Engineer: The target is an Xcc1710-like domain-containing protein, with this sequence: MKETYNSLIESVGSGKIQYQGKWYEESLIIGIDKIIYPWKHPGVADLEVSDFESAFEGNTEVILLGTGRKQVFPDTHLVTKILKRGVGIEVMDSKSACRTFNLLVSEYRRPLAMLMLE

The starting minibinder is: SKNKFIKKLLKEKKKESRENVKKFKKLRKKVKKGGLSKEEMEEILKEMIEVNEALQKQYQAIVALYDKIEQ

Co-folded model of the target and the binder:
């Protein structure tokens, strides 16, 4: 419960998020014990397994891929490759990804939020 | 009240999601242990995709229910 308060995304809006008292205005990756900012990525259709290496290097249970204002699904082959690495992947708009991150943190899970802003 | 009903739905959806998390973890263990035939691996991946999609819908529903709770 104490870890939950320190790991929650506090605000989401207008192409930015607030996490741990700081505002982030570019795409980023937030995990329990790490932040990658800025996150350089291609568009969703051009994502490759190598773009997810931060999820494979730790104890990530599920990737929350926030694709911006709307949900945009990546290629099905990409999803299969990620699942073969034993990591779940959920695709949603970025606001939903932030809220899902907070839900999973409160459930003592290990999500990795990969958030495309704008 | 409306909030009481929504909180009941939240509790039920969270429970359903936890059961699917358990199922996904079991499937993950089979993948990581290895030793599966190509056909066995394809069947497990099919189940993982289905559970993963169910979880995605469940998380979206839970988030939407939170948005309906009056402040």
């Amino acid at each position: 419960m104490k870890e939950t308060y320190n790991s929650l995304i506090e605000s989401v809006g207008s192409g930015k998020i607030q996490y741990q008292g700081k505002w982030y205005e570019e795409s980023l990756i937030i995990g329990i014990d790490k932040i990658i900012y800025p996150w350089k990525h291609p568009g969703v259709a051009d994502l490759e397994v190598s773009d997810f290496e931060s999820a494979f290097e730790g104890n990530t249970e599920v990737i929350l891929l926030g694709t911006g204002r709307k949900q945009v699904f990546p290629d099905t082959h990409l999803v299969t490759k990620i699942l073969k690495r034993g990591v779940g992947i959920e695709v949603m708009d970025s606001k939903s990804a932030c809220r899902t991150f907070n839900l999973l943190v409160s459930e003592y899970r290990r999500p990795l939020a990969m958030l495309m802003l704008e | 009240s409306k909030n009481k009903f929504i909180k009941k739905l939240l509790k039920e959806k969270k429970k359903e999601s936890r059961e699917n998390v358990k199922k996904f973890k079991k499937l993950r263990k089979k993948v990581k242990k290895g030793g599966l035939s190509k056909e066995e691996m394809e069947e497990i991946l099919k189940e993982m995709i289905e559970v993963n999609e169910a979880l995605q819908k469940q998380y979206q529903a839970i988030v939407a229910l939170y948005d309906k709770i009056e402040q």

Analyst: All structures and binding effects here are computed estimates that still await experimental testing.

Engineer: Is L55->R, in the binder's second helix, expected to enhance or reduce affinity?

Analyst: It is expected to reduce it greatly. Leucine only grazes the target's E90, while arginine puts a positive charge near the target's R109. Repulsion may contribute, as may the difficulty of fitting a longer side chain. A new salt bridge from binder K14 to target E107 does not compensate, so the starting design remains the template for the next mutant.

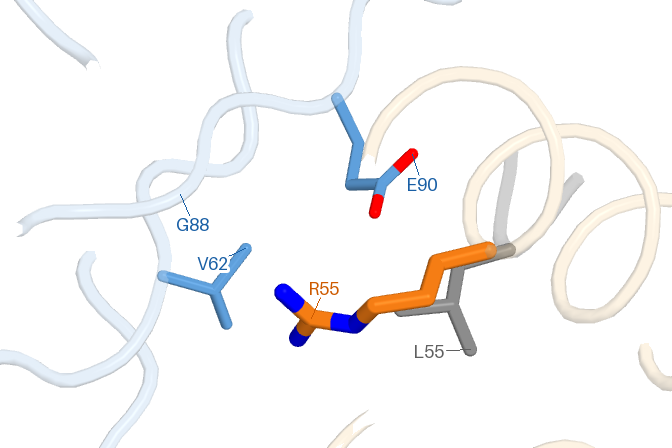
L55->R is shown with the old side chain in gray, the new one in orange, and target V62, G88 and E90 in blue. Dashes in these pictures mark polar contacts in a single prediction; a bond that most other predictions lack is treated as absent in the text.

Engineer: Is complex formation favoured or disfavoured by R18->E, in the binder's first helix?

Analyst: Neither, by prediction, and the template stays. Arginine's salt bridge to target E107 goes, and glutamate only brushes target R109. Binder K14 pairs with E107 instead, which may cushion the charge reversal.

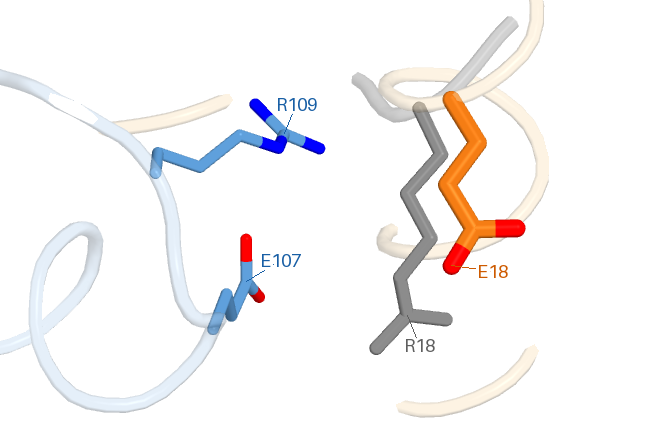
R18->E is shown beside target E107 and R109.

Engineer: Can M48->V, in the second helix, be regarded as beneficial for engaging the target?

Analyst: No, it is predicted to be detrimental and is dropped. Methionine rests against target L83, whereas the shorter valine scarcely reaches V79 and L83, and the binder shifts. Binder R28 and V31 now meet L83, and binder K14 replaces R18 at target E107, but binder F24 loses L83 and binder V21 loses target R109. Methionine's reach may help seat the helices on this hydrophobic patch.

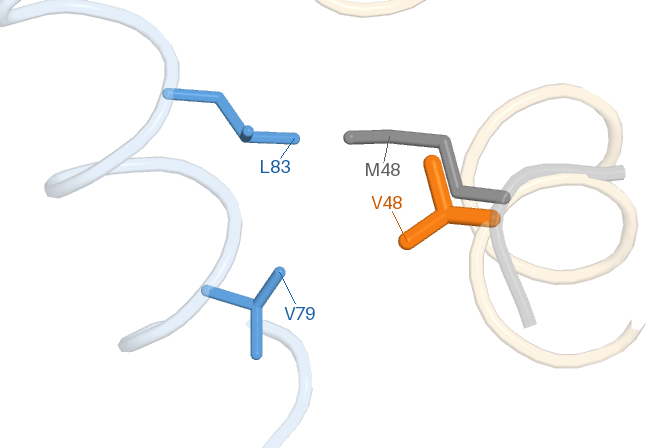
M48->V is shown near target V79 and L83, with the old binder superimposed on the new pose.

Engineer: Is the effect of Q60->R, in the second helix, on affinity positive, negative or null?

Analyst: Essentially null in the model, so it is not kept. Glutamine skims target Q71, V91 and M92, and arginine skims only Q71. Binder M41 gains contact with target K84, but neither side chain at position 60 appears to contribute much.

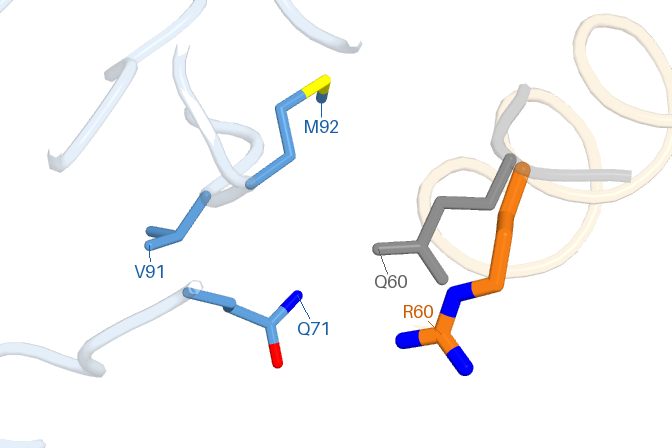
Q60->R is shown with target Q71, V91 and M92.

Engineer: Should we expect I62->V, further along that helix, to raise or lower affinity?

Analyst: It is expected to do neither, and the template is unchanged. Both side chains lie against target L103, so the smaller one seems sufficient for this hydrophobic contact. Binder Q56 loses touch with target F73 at no evident cost.

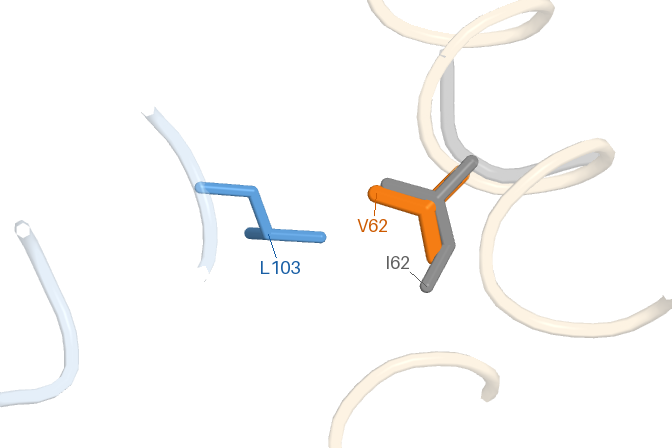
I62->V is shown next to target L103.

Engineer: Does L55->Y favour or disfavour formation of the complex?

Analyst: It is predicted to disfavour it strongly, so leucine stays. Tyrosine presses against target E90, which leucine hardly reaches, and that added contact does not explain the loss. Since arginine also fares badly, this second-helix position may lack room for a larger, more polar side chain.

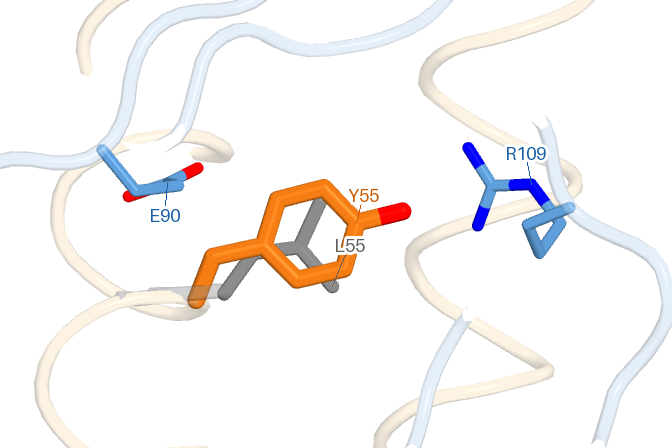
L55->Y is shown with target E90 and R109.

Engineer: Is V63->L, late in the second helix, beneficial for engagement?

Analyst: Yes, it is predicted to be beneficial, and this mutant becomes the template. Valine contacts target R99. Leucine keeps that contact, adds a backbone hydrogen bond with R99 and reaches target L103, suggesting that its extra length fits this target helix better. Binder Y59 also gains L103 and binder K14 pairs with target E107, although binder Q56 gives up its packing with target F73 and V91 and its backbone hydrogen bond with E90.

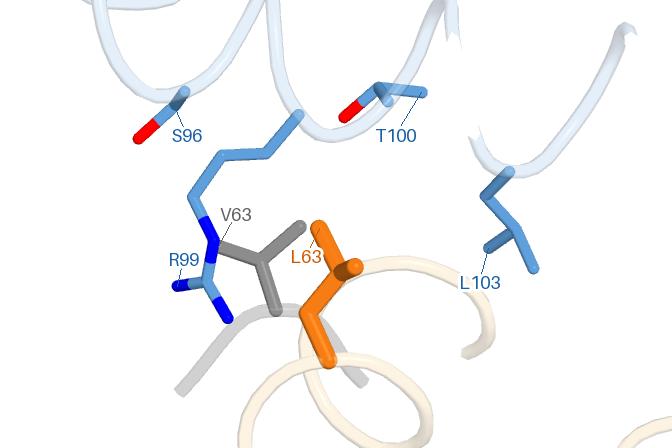
V63->L is shown among target S96, R99, T100 and L103.

Engineer: A helical turn earlier, does Y59->T have a positive, negative or null effect on affinity?

Analyst: The computed effect is positive. Tyrosine spreads over target E90, T100, L103 and L104. Threonine retains T100 and hydrogen-bonds to E90, so its hydroxyl may be better placed for that carboxylate. Losing the ring may also let the helix settle, as binder N52, Q56 and L63 gain contact with target L83, V91 and S96, respectively. Binder K14, V31 and I62 lose target E107, K84 and L103. The template now carries Y59->T + V63->L.

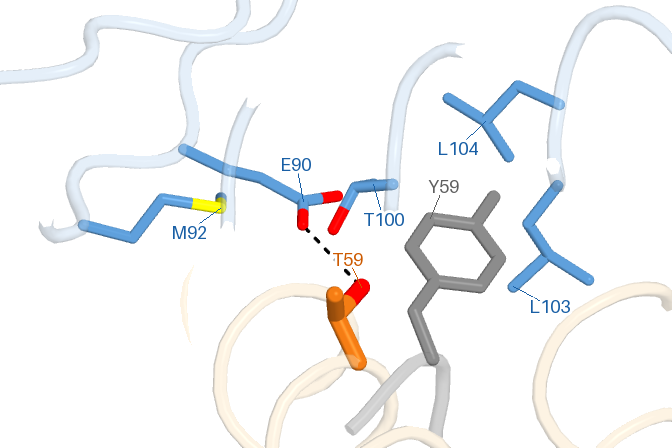
Y59->T is shown with target E90, M92, T100, L103 and L104.

Engineer: Is R28->H, in the first helix, expected to be affinity-enhancing or affinity-reducing?

Analyst: It is expected to be neither and is not carried forward. Arginine lies against target G86. Histidine contacts R85 and G86 and hydrogen-bonds to the target backbone at K84 and G86. Those bonds may merely replace bonds to water, or be offset by changes elsewhere, such as binder L63 losing target S96.

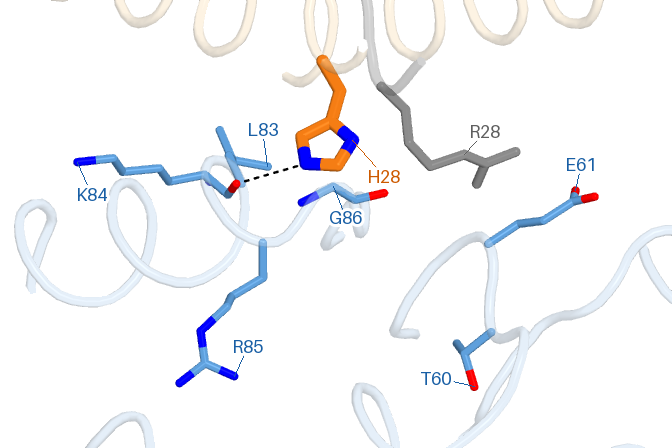
R28->H is shown near target T60, E61 and L83 through G86.

Engineer: Is complex formation favoured or disfavoured by the reversion L63->V?

Analyst: Disfavoured, in the prediction, so leucine is retained. Its close contacts with target S96 and R99 and its backbone hydrogen bond give way to glancing contacts with S96, R99 and T100. Leucine's advantage thus holds with threonine at binder position 59 too, probably because of its reach.

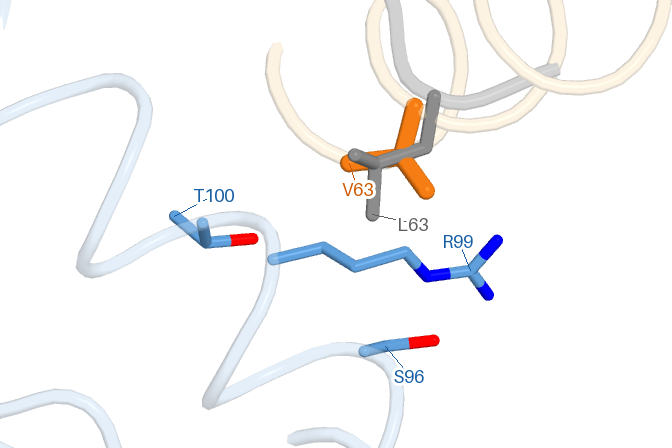
L63->V is shown beside target S96, R99 and T100.

Engineer: Can V21->R, in the first helix, be counted as helpful for engaging the target?

Analyst: No, it is modelled as inconsequential, and valine stays. Valine contacts target R109, while arginine also reaches L104 and forms a salt bridge with the target's E90. The cost of immobilising a long, charged side chain beside R109 may cancel that gain.

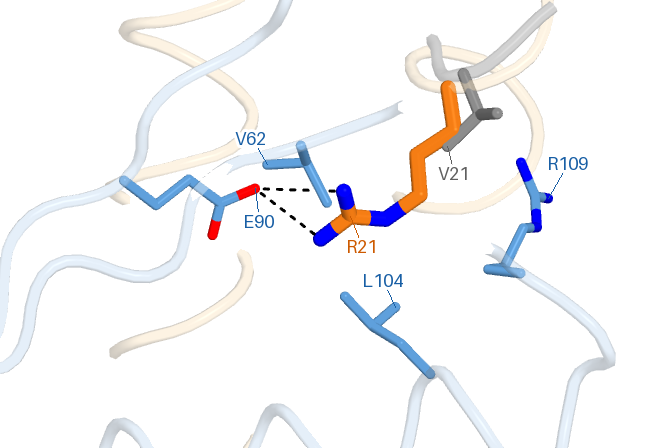
V21->R is shown with target V62, E90, L104 and R109.

Engineer: Is the effect of K14->Q, earlier in that helix, positive, negative or null?

Analyst: Null for predicted affinity, leaving the template as it is. Lysine has only faint contact with target L103 and E107, and glutamine has no lasting contact. The salt bridge that K14 makes in some mutants therefore looks dispensable.

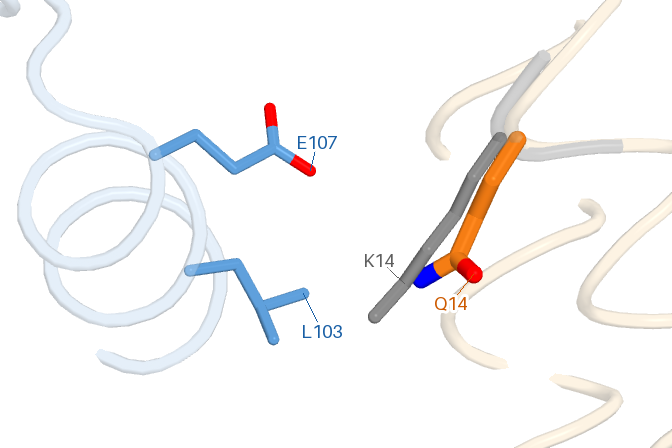
K14->Q is shown near target L103 and E107.

Engineer: Would R18->Y be expected to strengthen or weaken binding?

Analyst: Neither is expected, so arginine remains. Tyrosine gives up the salt bridge to target E107 and finds no stable partner. Together with the glutamate mutant, this suggests that the pairing adds little, as is common for salt bridges exposed to water.

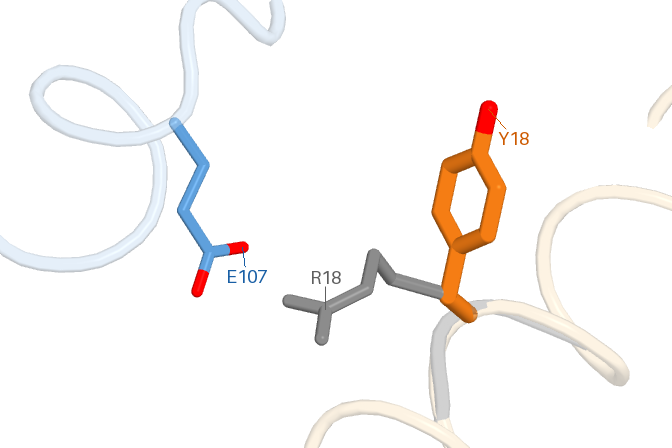
R18->Y is shown next to target E107.

Engineer: Does K32->A, late in the first helix, favour or disfavour the complex?

Analyst: Predicted formation is about the same, and the substitution is left out. Lysine only brushes target R85 and alanine makes no sustained contact, so there seems to be little to lose.

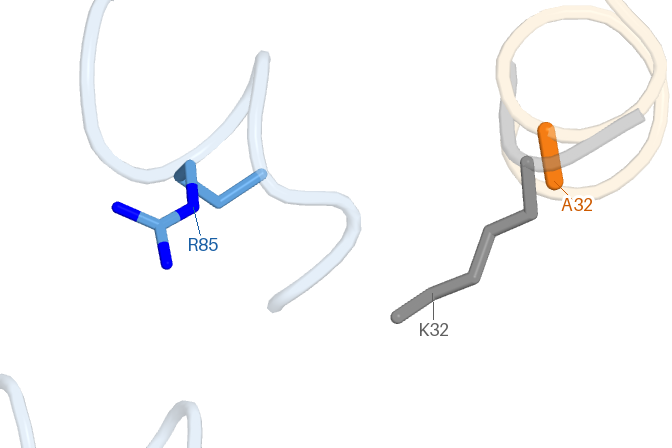
K32->A is shown beside target R85.

Engineer: Can I49->Y, in the second helix, be regarded as beneficial for engagement?

Analyst: No, it is predicted to make little difference and is not adopted. Isoleucine sits against target L83. Tyrosine also covers T76 and V79, and binder M48 gains contact with L83. The site appears to accept a larger residue, though the contacts do not explain why the broader packing brings no benefit.

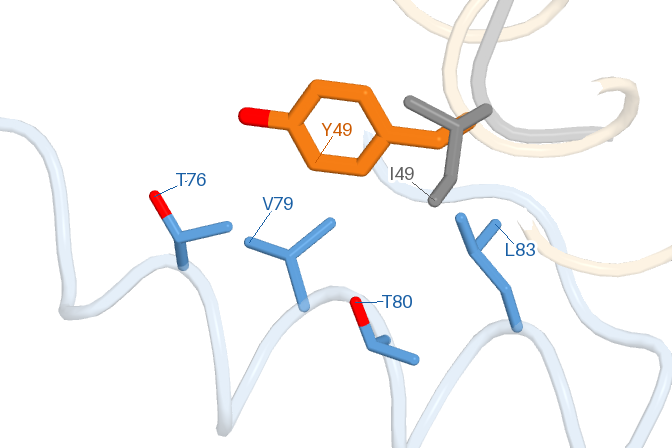
I49->Y is shown with target T76, V79, T80 and L83.

Engineer: Is L63->Y positive, negative or null for affinity?

Analyst: Negative, as computed, so the template keeps leucine. Tyrosine still lies against target R99 and hydrogen-bonds to it, but leucine's backbone hydrogen bond and contact with target S96 disappear. Binder Q56 also loses its packing with target V91. Valine may be too short for this spot and tyrosine too bulky.

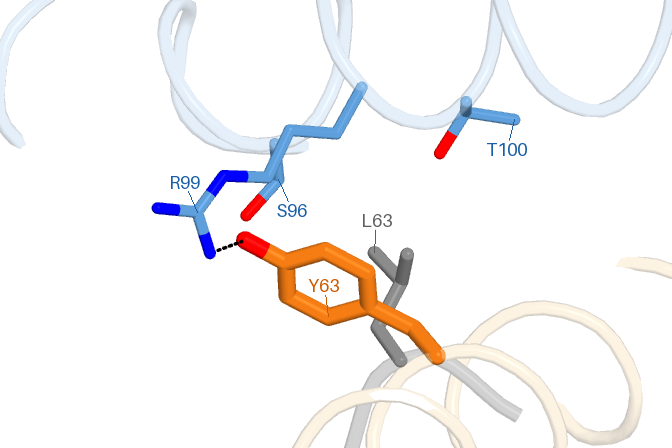
L63->Y is shown among target S96, R99 and T100.

Engineer: Is Q56->K, midway along the second helix, expected to enhance or reduce affinity?

Analyst: It is expected to reduce it and is discarded. Glutamine nestles against target F73, E90 and V91 and hydrogen-bonds to the V91 backbone, whereas lysine keeps only the E90 contact. Binder T59 loses its hydrogen bond to E90, and binder L63 loses target S96 and its backbone bond with R99. A neutral amide seems to suit this target strand better than a positive charge, even with a glutamate nearby.

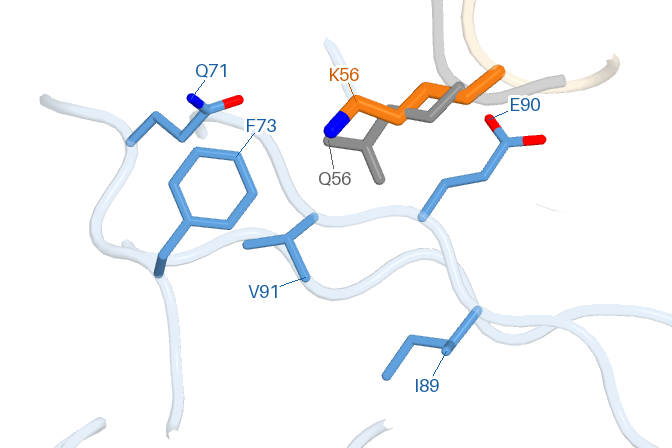
Q56->K is shown with target Q71, F73, I89, E90 and V91.

Engineer: Is complex formation favoured or disfavoured by K25->Y, in the first helix?

Analyst: Neither, according to the model, and lysine stays. Its salt bridge with target E61 is lost, and tyrosine has no persistent contact. Binder R28 gains a hydrogen bond to the backbone of target G86, which may compensate, or the bridge may simply be worth little.

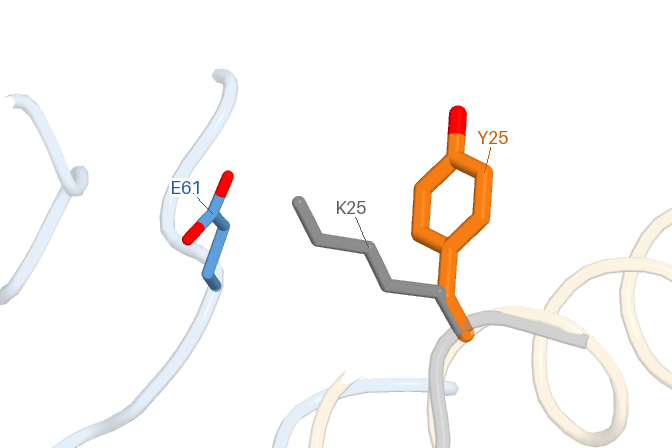
K25->Y is shown near target E61.

Engineer: Does V21->W benefit engagement of the target?

Analyst: No, its predicted effect is negligible, so the template stands. Tryptophan keeps valine's contact with target R109 and adds E61, while binder R28 hydrogen-bonds to the target backbone at T60 and G86. As with arginine, this first-helix position appears to have room for bulk without rewarding it.

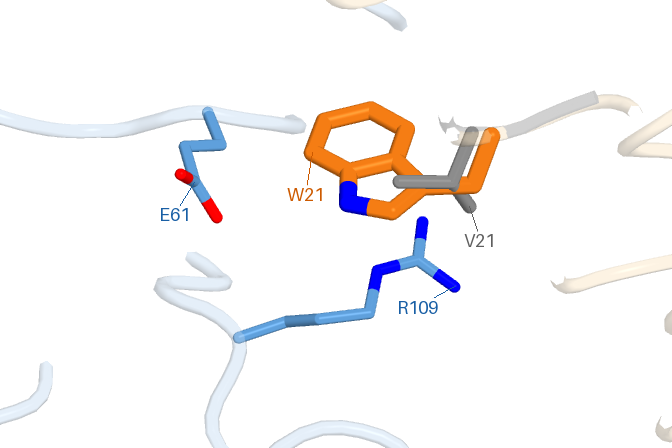
V21->W is shown with target E61 and R109.

Engineer: Which design comes out best overall?

Analyst: The one carrying Y59->T + V63->L. It is predicted to bind far better than the starting design, with a confidently modelled interface. Its sequence is: SKNKFIKKLLKEKKKESRENVKKFKKLRKKVKKGGLSKEEMEEILKEMIEVNEALQKQTQAILALYDKIEQ

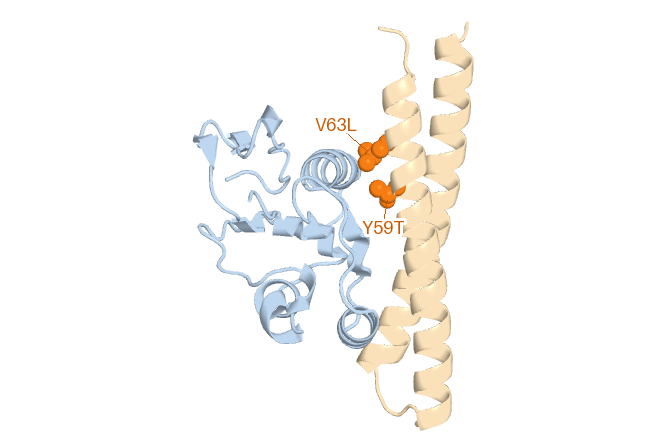
The whole final complex is shown with the target in pale blue, the binder in pale orange, and the side chains from Y59->T + V63->L as orange spheres.

Engineer: What does this target want from a binder?

Analyst: The predictions favour a second helix that fits closely along the target's strand at I89 to V91 and its helix around R99. On the binder, that means glutamine at 56 to bond with the strand backbone, a small hydroxyl-bearing threonine at 59 for target E90, and a medium-sized hydrophobic leucine at 63 against target S96 and R99. They also favour keeping leucine at 55 and a long, flexible methionine at 48.

Binder F24, L45 and I49 provide hydrophobic cover for target L83, binder N52 bonds to the backbone of target I89, and binder D67 pairs with target R99. Of these, only position 49 is varied, so the importance of the others is inferred from contacts alone.

The predictions argue against large polar or charged residues at binder position 55, shortening 48 or 63 to valine, enlarging 63 to tyrosine, and putting lysine at 56. The substitutions tried in the first helix change predicted binding little, even when they add or remove salt bridges, so side-chain size and hydrogen-bond placement along the second helix deserve the most attention.